The starting design is a 73-residue helical minibinder against a putative pre-16S rRNA nuclease from Synergistales. All structures and binding effects here are computed estimates, and none has been tested experimentally.

Target sequence: MSRILALDIGSKRIGVAVSDPLGCFAQGIGFIPMNKSWFNKLDEYVASLNITMLLVGYPLRTNGSPGPEAEKIKGIAQELKERYPHLSLELWDERFTTAIAQQVLLEGNVSRKKRKNKVDQLAAALILQNYLDHTRGV

Starting binder: MEDERLRKLWSKMLKKAKKETDFSEKDLKLIEEVEELIKKGDFTIKKAKEFRRKHLYIFYRIQEVTEPIFLAQ

In silico complex, binder last:
């Protein structure tokens, strides 16, 4: 079954999430360190998971205008299109995913230190889950 | 057909989550209600989406330990 791989591209690492085989739920599956080799680690995910689409979080300000990292993300998206010409690629609104992830972890009484690590894992999943909810129905 | 695939995936996911995660009695009861629906053939994609929406943290804790099940199918 085809899957969507979502990327939450940060300055130090990239959060990674994947859709389930039915395309209903997003699951965070790890990180890629932001270094010279990050495309190689991405190749591993793309090959092993039968990915047909990349979803890249797009940084918007709360008012909907492009955020300060938007041009960098567009540049990376173009590199991804060139590396994976057989995959579709979409940029997707990532407003509020960090706040939602922190709210989820506070509900579970996760410590402040553990929350920082888990927020990055959940952010990619929340970006992808938002996409699935809008395109696959509620 | 998709509901049947969902029930199979969730049955495996919930079994692993109960084994790997120390859920409270309240949270465990909610998980077991879903397992009962799966046994009866009454658990659907719609009910799975409702479970996630109502119990967001429980759902993500389940996913923390079940990565191979979603990937292996």
């Amino acid at each position: 079954m085809s899957r969507i791989l979502a990327l939450d591209i940060g300055s130090k690492r990239i959060g990674v999430a994947v859709s389930d085989p039915l395309g209903c739920f997003a699951q965070g599956i790890g990180f890629i360190p932001m270094n010279k080799s990050w495309f190689n680690k991405l190749d591993e995910y793309v090959a092993s998971l039968n990915i047909t689409m990349l979803l890249v979080g797009y940084p918007l300000r709360t008012n909907g205008s492009p955020g300060p990292e938007a041009e960098k993300i567009k540049g990376i998206a173009q590199e991804l299109k060139e590396r994976y010409p057989h995959l579709s690629l979409e940029l997707w609104d990532e407003r509020f995913t960090t706040a939602i992830a922190q709210q989820v972890l506070l509900e579970g009484n996760v410590s402040r230190k553990k929350r920082k690590n888990k927020v990055d894992q959940l952010a990619a999943a929340l970006i992808l889950q938002n996409y699935l909810d809008h395109t696959r129905g509620v | 057909m998709e509901d049947e695939r969902l029930r199979k995936l969730w049955s495996k996911m919930l079994k692993k989550a109960k084994k790997e995660t120390d859920f409270s009695e309240k949270d465990l009861k909610l998980i077991e209600e879903v397992e009962e629906l799966i046994k009866k053939g009454d658990f659907t994609i719609k009910k799975a989406k409702e479970f996630r929406r109502k119990h967001l943290y429980i759902f993500y804790r389940i996913q923390e330990v079940t990565e191979p099940i979603f990937l292996a199918q």

Binder helices 1 and 3 gather around the target loop carrying Leu22, Cys24 and Phe25. Helix 4 runs from the target's helical surface (Val104, Lys118, Leu122, Leu126) across to its strand residues Ala26, Gln27 and Arg3. Each step modifies the working design, meaning the best so far, and is compared with it.

## Step 1: p.Arg52Thr

For p.Arg52Thr, the predicted outcome is essentially no change in affinity. In helix 3, binder Arg52 lies against target Phe25 and Gln129, while the shorter threonine reaches only Phe25. New salt bridges, from binder Glu2 to target Arg136 and binder Lys49 to target Asp133, may compensate. Arg52 stays.

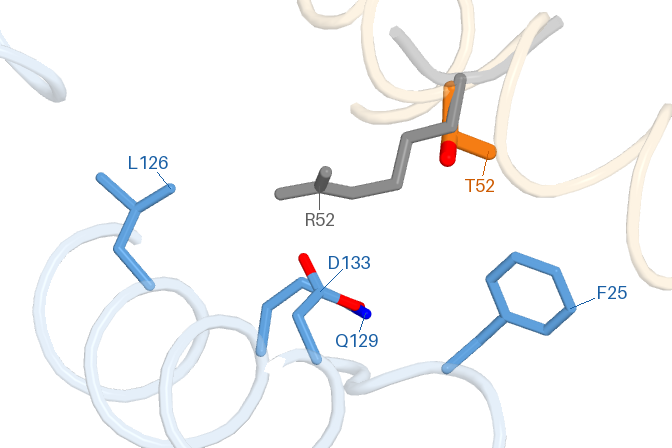
The p.Arg52Thr site, with the old side chain gray, the new one orange, and target Phe25, Gln129 and Asp133 blue. The close-ups each come from a single predicted structure, whose polar contacts are dashed; the text counts only contacts that most of the models share.

## Step 2: p.Tyr60Phe

With p.Tyr60Phe, modeled affinity for the target worsens. Binder Tyr60, in helix 4, rests on target Leu122 and Leu126. Phenylalanine lacks only the hydroxyl, but this variant cannot be placed reliably on the target, so contacts cannot explain the loss. Tyrosine is retained.

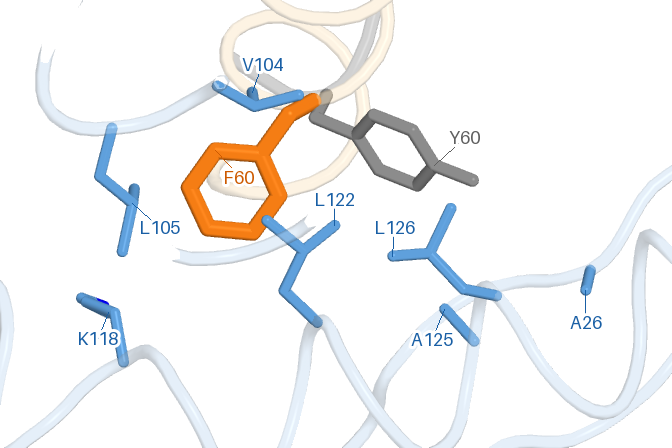
The p.Tyr60Phe site among target Val104, Leu105, Leu122 and Leu126.

## Step 3: p.Leu71Ile

Per the model, p.Leu71Ile probably leaves recognition of the target intact. This helix 4 position makes a backbone hydrogen bond to target Arg3 with either side chain. Isoleucine adds contact with target Gln27 without evident benefit and is not adopted.

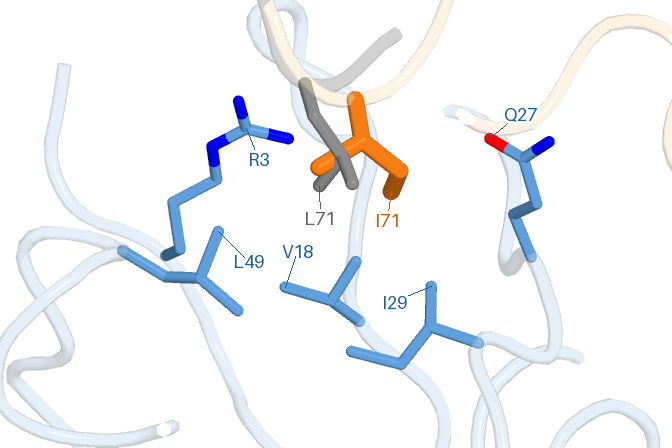
The p.Leu71Ile replacement near target Arg3, Gln27 and Leu49.

## Step 4: p.Lys49Arg

Consider p.Lys49Arg, which is expected to leave binding alone. Binder Lys49, in helix 3, touches target Cys24 and Phe25. Arginine keeps the positive charge and the Phe25 contact while exchanging Cys24 for Val138, apparently an even trade. The working design is unchanged.

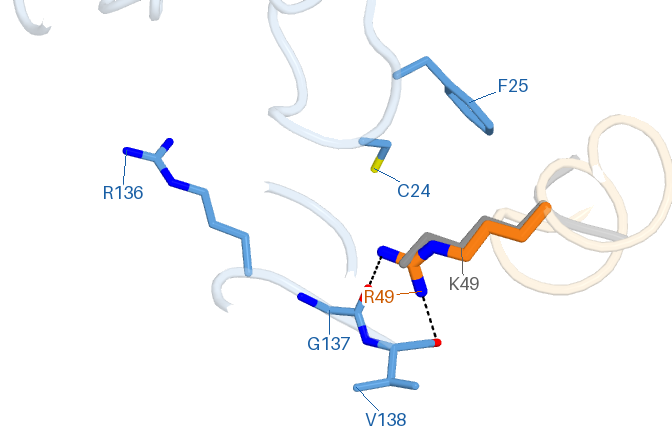
A view of p.Lys49Arg with target Cys24, Phe25 and Val138.

## Step 5: p.Arg52Tyr

What p.Arg52Tyr does, basically, is leave predicted binding as it was. Tyrosine covers target Phe25 and Gln129, as arginine does. Elsewhere, binder Lys49 gains a salt bridge to target Asp133, and binder Gln63 loses its backbone hydrogen bond to target Gln27. Arg52 stays, although two tolerated neutral replacements suggest its charge is dispensable.

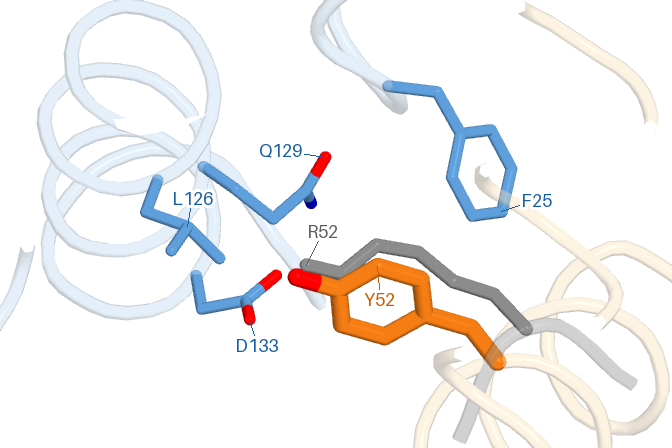
The p.Arg52Tyr site beside target Phe25, Gln129 and Asp133.

## Step 6: p.Glu67Ile

For p.Glu67Ile, the predicted outcome is a large gain of affinity. Binder Glu67, in helix 4, only grazes target Gln27, whereas isoleucine settles against both Gln27 and Ile29. Nearby, binder Gln63 gains a hydrogen bond to Gln27 and binder Phe70 reaches target Val18 and Ser19, though binder Arg5 leaves target Leu22.

A branched hydrocarbon plausibly suits this surface better than a carboxylate, which is costly to strip of water without a charged partner. Ile67 enters the working design.

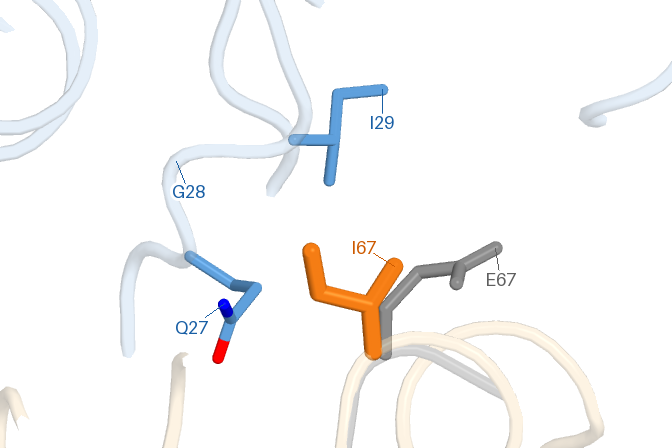
The p.Glu67Ile replacement with target Gln27, Gly28 and Ile29.

## Step 7: p.Leu71Tyr

With p.Leu71Tyr, computed affinity worsens sharply. Binder Leu71 now touches target Leu49 besides making its backbone bond to Arg3. Tyrosine reaches target Ile29, Tyr45 and Leu49 but gives up that bond, and the contacts just gained by binder Gln63 and Phe70 disappear. The bulky ring may unseat this end of helix 4, despite added contacts with the target loop. Leu71 remains.

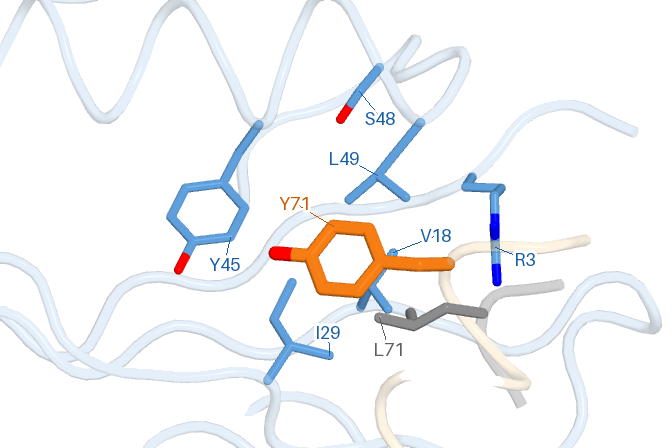
The p.Leu71Tyr site with target Arg3, Ile29, Tyr45 and Leu49.

## Step 8: p.Glu64Asp + p.Ile67Asp

Per the model, p.Glu64Asp + p.Ile67Asp probably impairs recognition. Binder Asp64 preserves the salt bridge to target Lys118 but loses glutamate's packing against it. Asp67 finds no stable partner where isoleucine met target Gln27 and Ile29, and the binder shifts. Losing nonpolar contact at position 67 is a plausible cause, but the two effects cannot be separated. Neither replacement is kept.

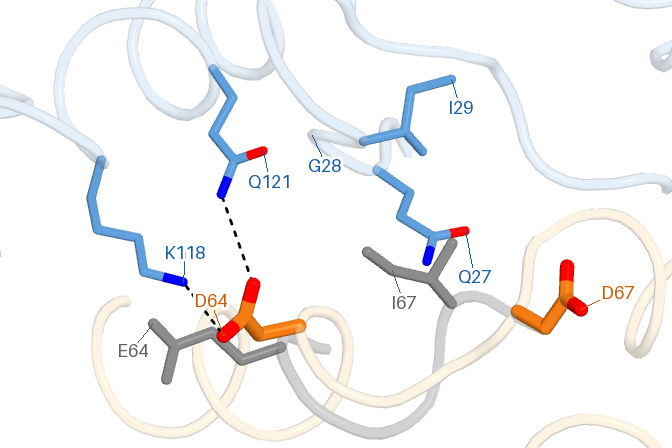
A view of p.Glu64Asp + p.Ile67Asp with target Gln27, Ile29 and Lys118.

## Step 9: p.Trp10Phe + p.Ile45Phe

Consider p.Trp10Phe + p.Ile45Phe, which is predicted to improve binding. In helix 1, Phe10 maintains tryptophan's contact with target Phe25. In helix 3, Phe45 retains isoleucine's contact with target Cys24 and extends to Arg136, which also gains a salt bridge from binder Glu2. Binder Ala48 and Lys49 release Phe25.

A smaller ring at one position and a larger side chain at the other may fit around the loop better. Both carry forward, and the credit belongs to the pair.

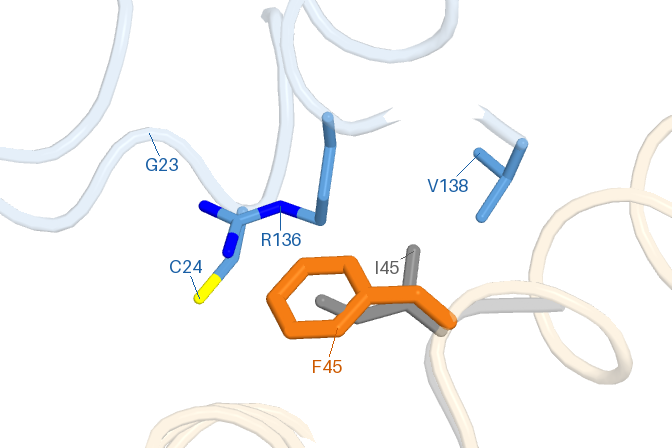
The p.Ile45Phe site near target Cys24 and Arg136, with the old binder superimposed on the new pose.

## Step 10: p.Gln63Leu

What p.Gln63Leu does is reduce predicted binding. Binder Gln63, in helix 4, hydrogen-bonds to the backbone of target Ala26 and lies against Gln27. Leucine loses both interactions, leaving only this position's backbone bond to Gln27. The strand seems to favor a side chain capable of hydrogen bonding, and glutamine stays.

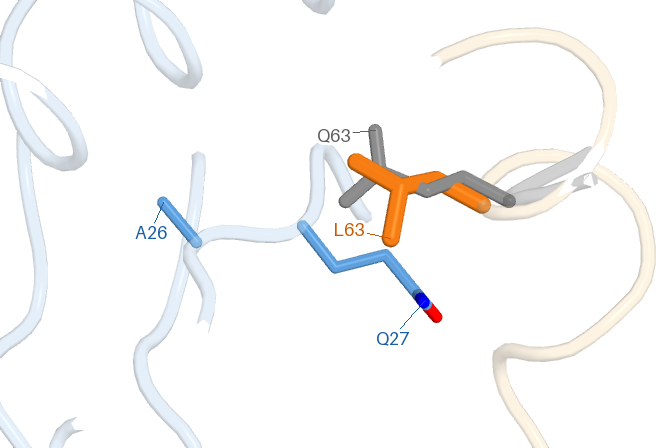
The p.Gln63Leu replacement beside target Ala26 and Gln27.

## Step 11: p.Gln63His

For p.Gln63His, the prediction is about the same affinity. Histidine loses the bond to target Ala26, but it hydrogen-bonds to Gln27, keeps the backbone bond, and contacts both Phe25 and Gln27. One polar link to this strand can apparently substitute for another. The working design keeps Gln63.

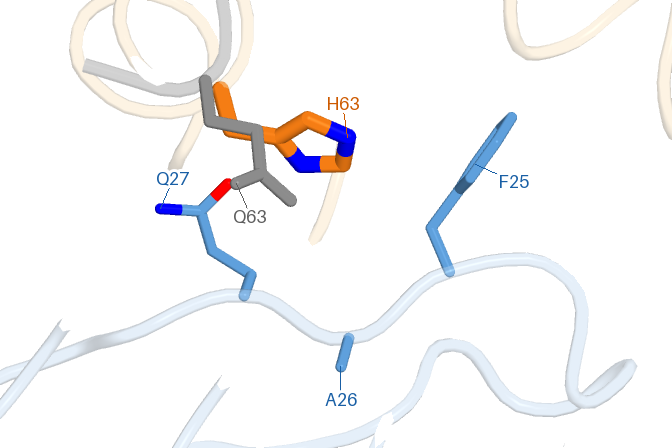
The p.Gln63His site with target Phe25, Ala26 and Gln27.

## Step 12: p.Leu6Met + p.Ala72Tyr

With p.Leu6Met + p.Ala72Tyr, modeled affinity is maintained. In helix 1, methionine covers target Cys24 and Phe25 just as leucine does. At the end of helix 4, tyrosine merely brushes target Arg3, like the alanine before it. Neither finds a new partner, and neither is adopted.

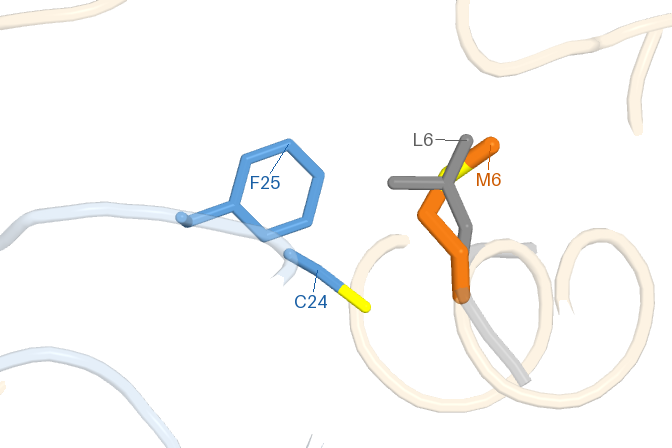
A view of p.Leu6Met with target Cys24 and Phe25.

## Step 13: p.Ile67Thr + p.Phe70Lys

According to the model, p.Ile67Thr + p.Phe70Lys probably weakens recognition. Thr67 exchanges packing against target Gln27 for a hydrogen bond. Binder Phe70 spreads over target Val18, Ser19, Asp20 and Phe25 through Gln27, whereas lysine holds no lasting contact. The backbone bonds from binder positions 70 and 71 to target Arg3 also vanish. Losing the ring looks costly, though it is not tested alone. Both replacements are dropped.

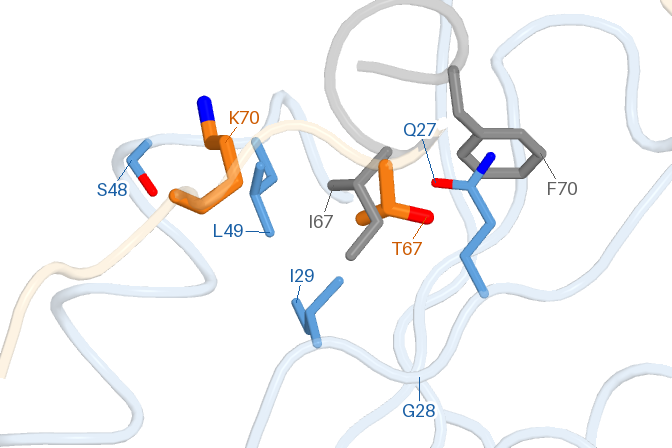
The p.Ile67Thr + p.Phe70Lys sites with target Gln27, Ile29 and Leu49, the old binder overlaid on the new pose.

## Step 14: p.Glu2Ala

Consider p.Glu2Ala, which is expected to worsen binding greatly. Binder Glu2 pairs with target Arg136, while alanine cannot and only skims Leu22. Further along helix 1, Leu9 loses target Asp20 and Phe25, and Met13 also loses Phe25. Other helices gain contacts, but the pattern suggests that the salt bridge helps hold helix 1 in place. Glu2 is retained.

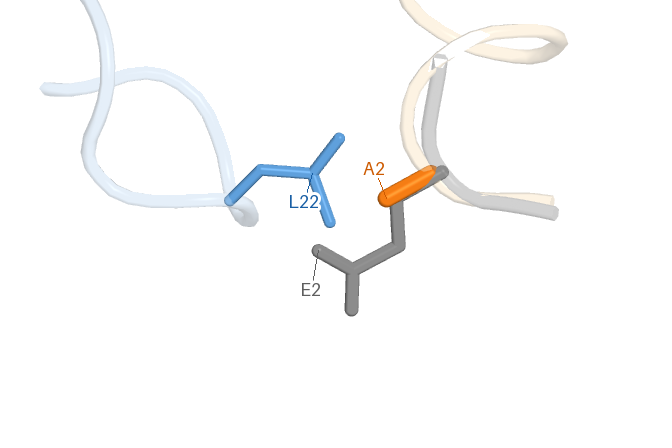
The p.Glu2Ala site near target Leu22, with the old binder aligned to the new pose.

## Step 15: p.Met1Ser

What p.Met1Ser does, basically, is boost predicted binding. Neither residue at the binder's N-terminus steadily touches the target. Binder Glu2 gains contact with target Leu22 and binder Leu9 with Cys24, while binder Phe70 loses target Ala26. Serine often caps helices and might steady helix 1, but the contacts do not establish a cause. Ser1 joins the working design.

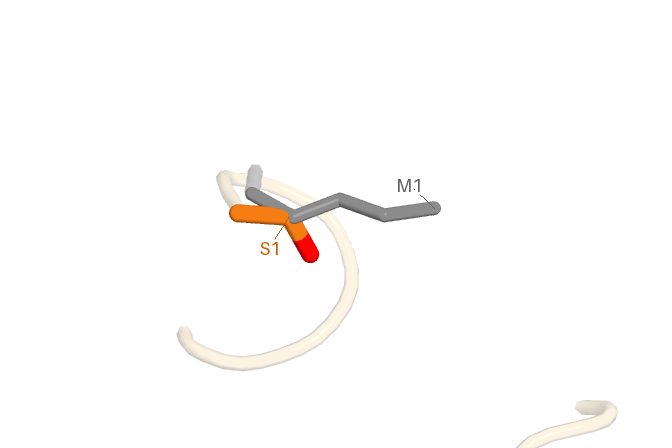
The p.Met1Ser site, with no target residue near enough to show.

## Step 16: p.Leu71Met

For p.Leu71Met, the predicted outcome is no appreciable change in affinity. Methionine preserves the backbone bond to target Arg3 and adds contacts with Val18 and Leu49. Like isoleucine earlier, it seems to fit where tyrosine does not, but it offers no advantage. Leu71 stays.

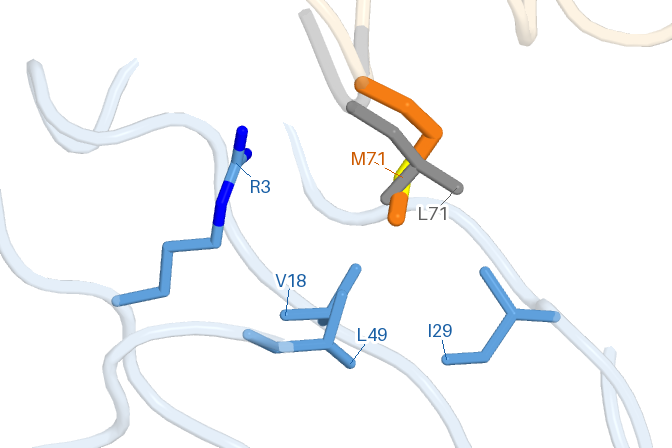
The p.Leu71Met replacement among target Arg3, Val18 and Leu49.

## What the predictions favor

The best design carries p.Met1Ser + p.Trp10Phe + p.Ile45Phe + p.Glu67Ile. Its interface is modeled with confidence, and its predicted binding is far better than the starting design's.

Final binder: SEDERLRKLFSKMLKKAKKETDFSEKDLKLIEEVEELIKKGDFTFKKAKEFRRKHLYIFYRIQEVTIPIFLAQ

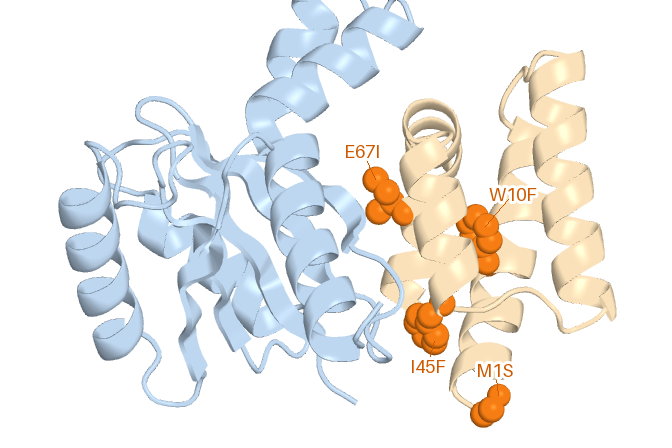
The whole final complex, with the target pale blue, the binder pale orange, and side chains that differ from the start as orange spheres.

Around target Cys24 and Phe25, the predictions favor hydrophobic cover from binder Leu6, Leu9, Met13 and the Phe10 and Phe45 pair, with binder Glu2 bridging to target Arg136. Serine is preferred to methionine at the binder's N-terminus, while positions 49 and 52 tolerate the replacements tried.

Along helix 4, they favor Tyr60 against the target's helical leucines, a hydrogen-bonding side chain at 63, branched nonpolar Ile67, probably an aromatic ring at 70, and a nonaromatic hydrophobic residue at 71 that preserves the backbone bond to target Arg3. They argue against an acid at 67, leucine at 63, phenylalanine at 60 and, most strongly, tyrosine at 71 or alanine at 2.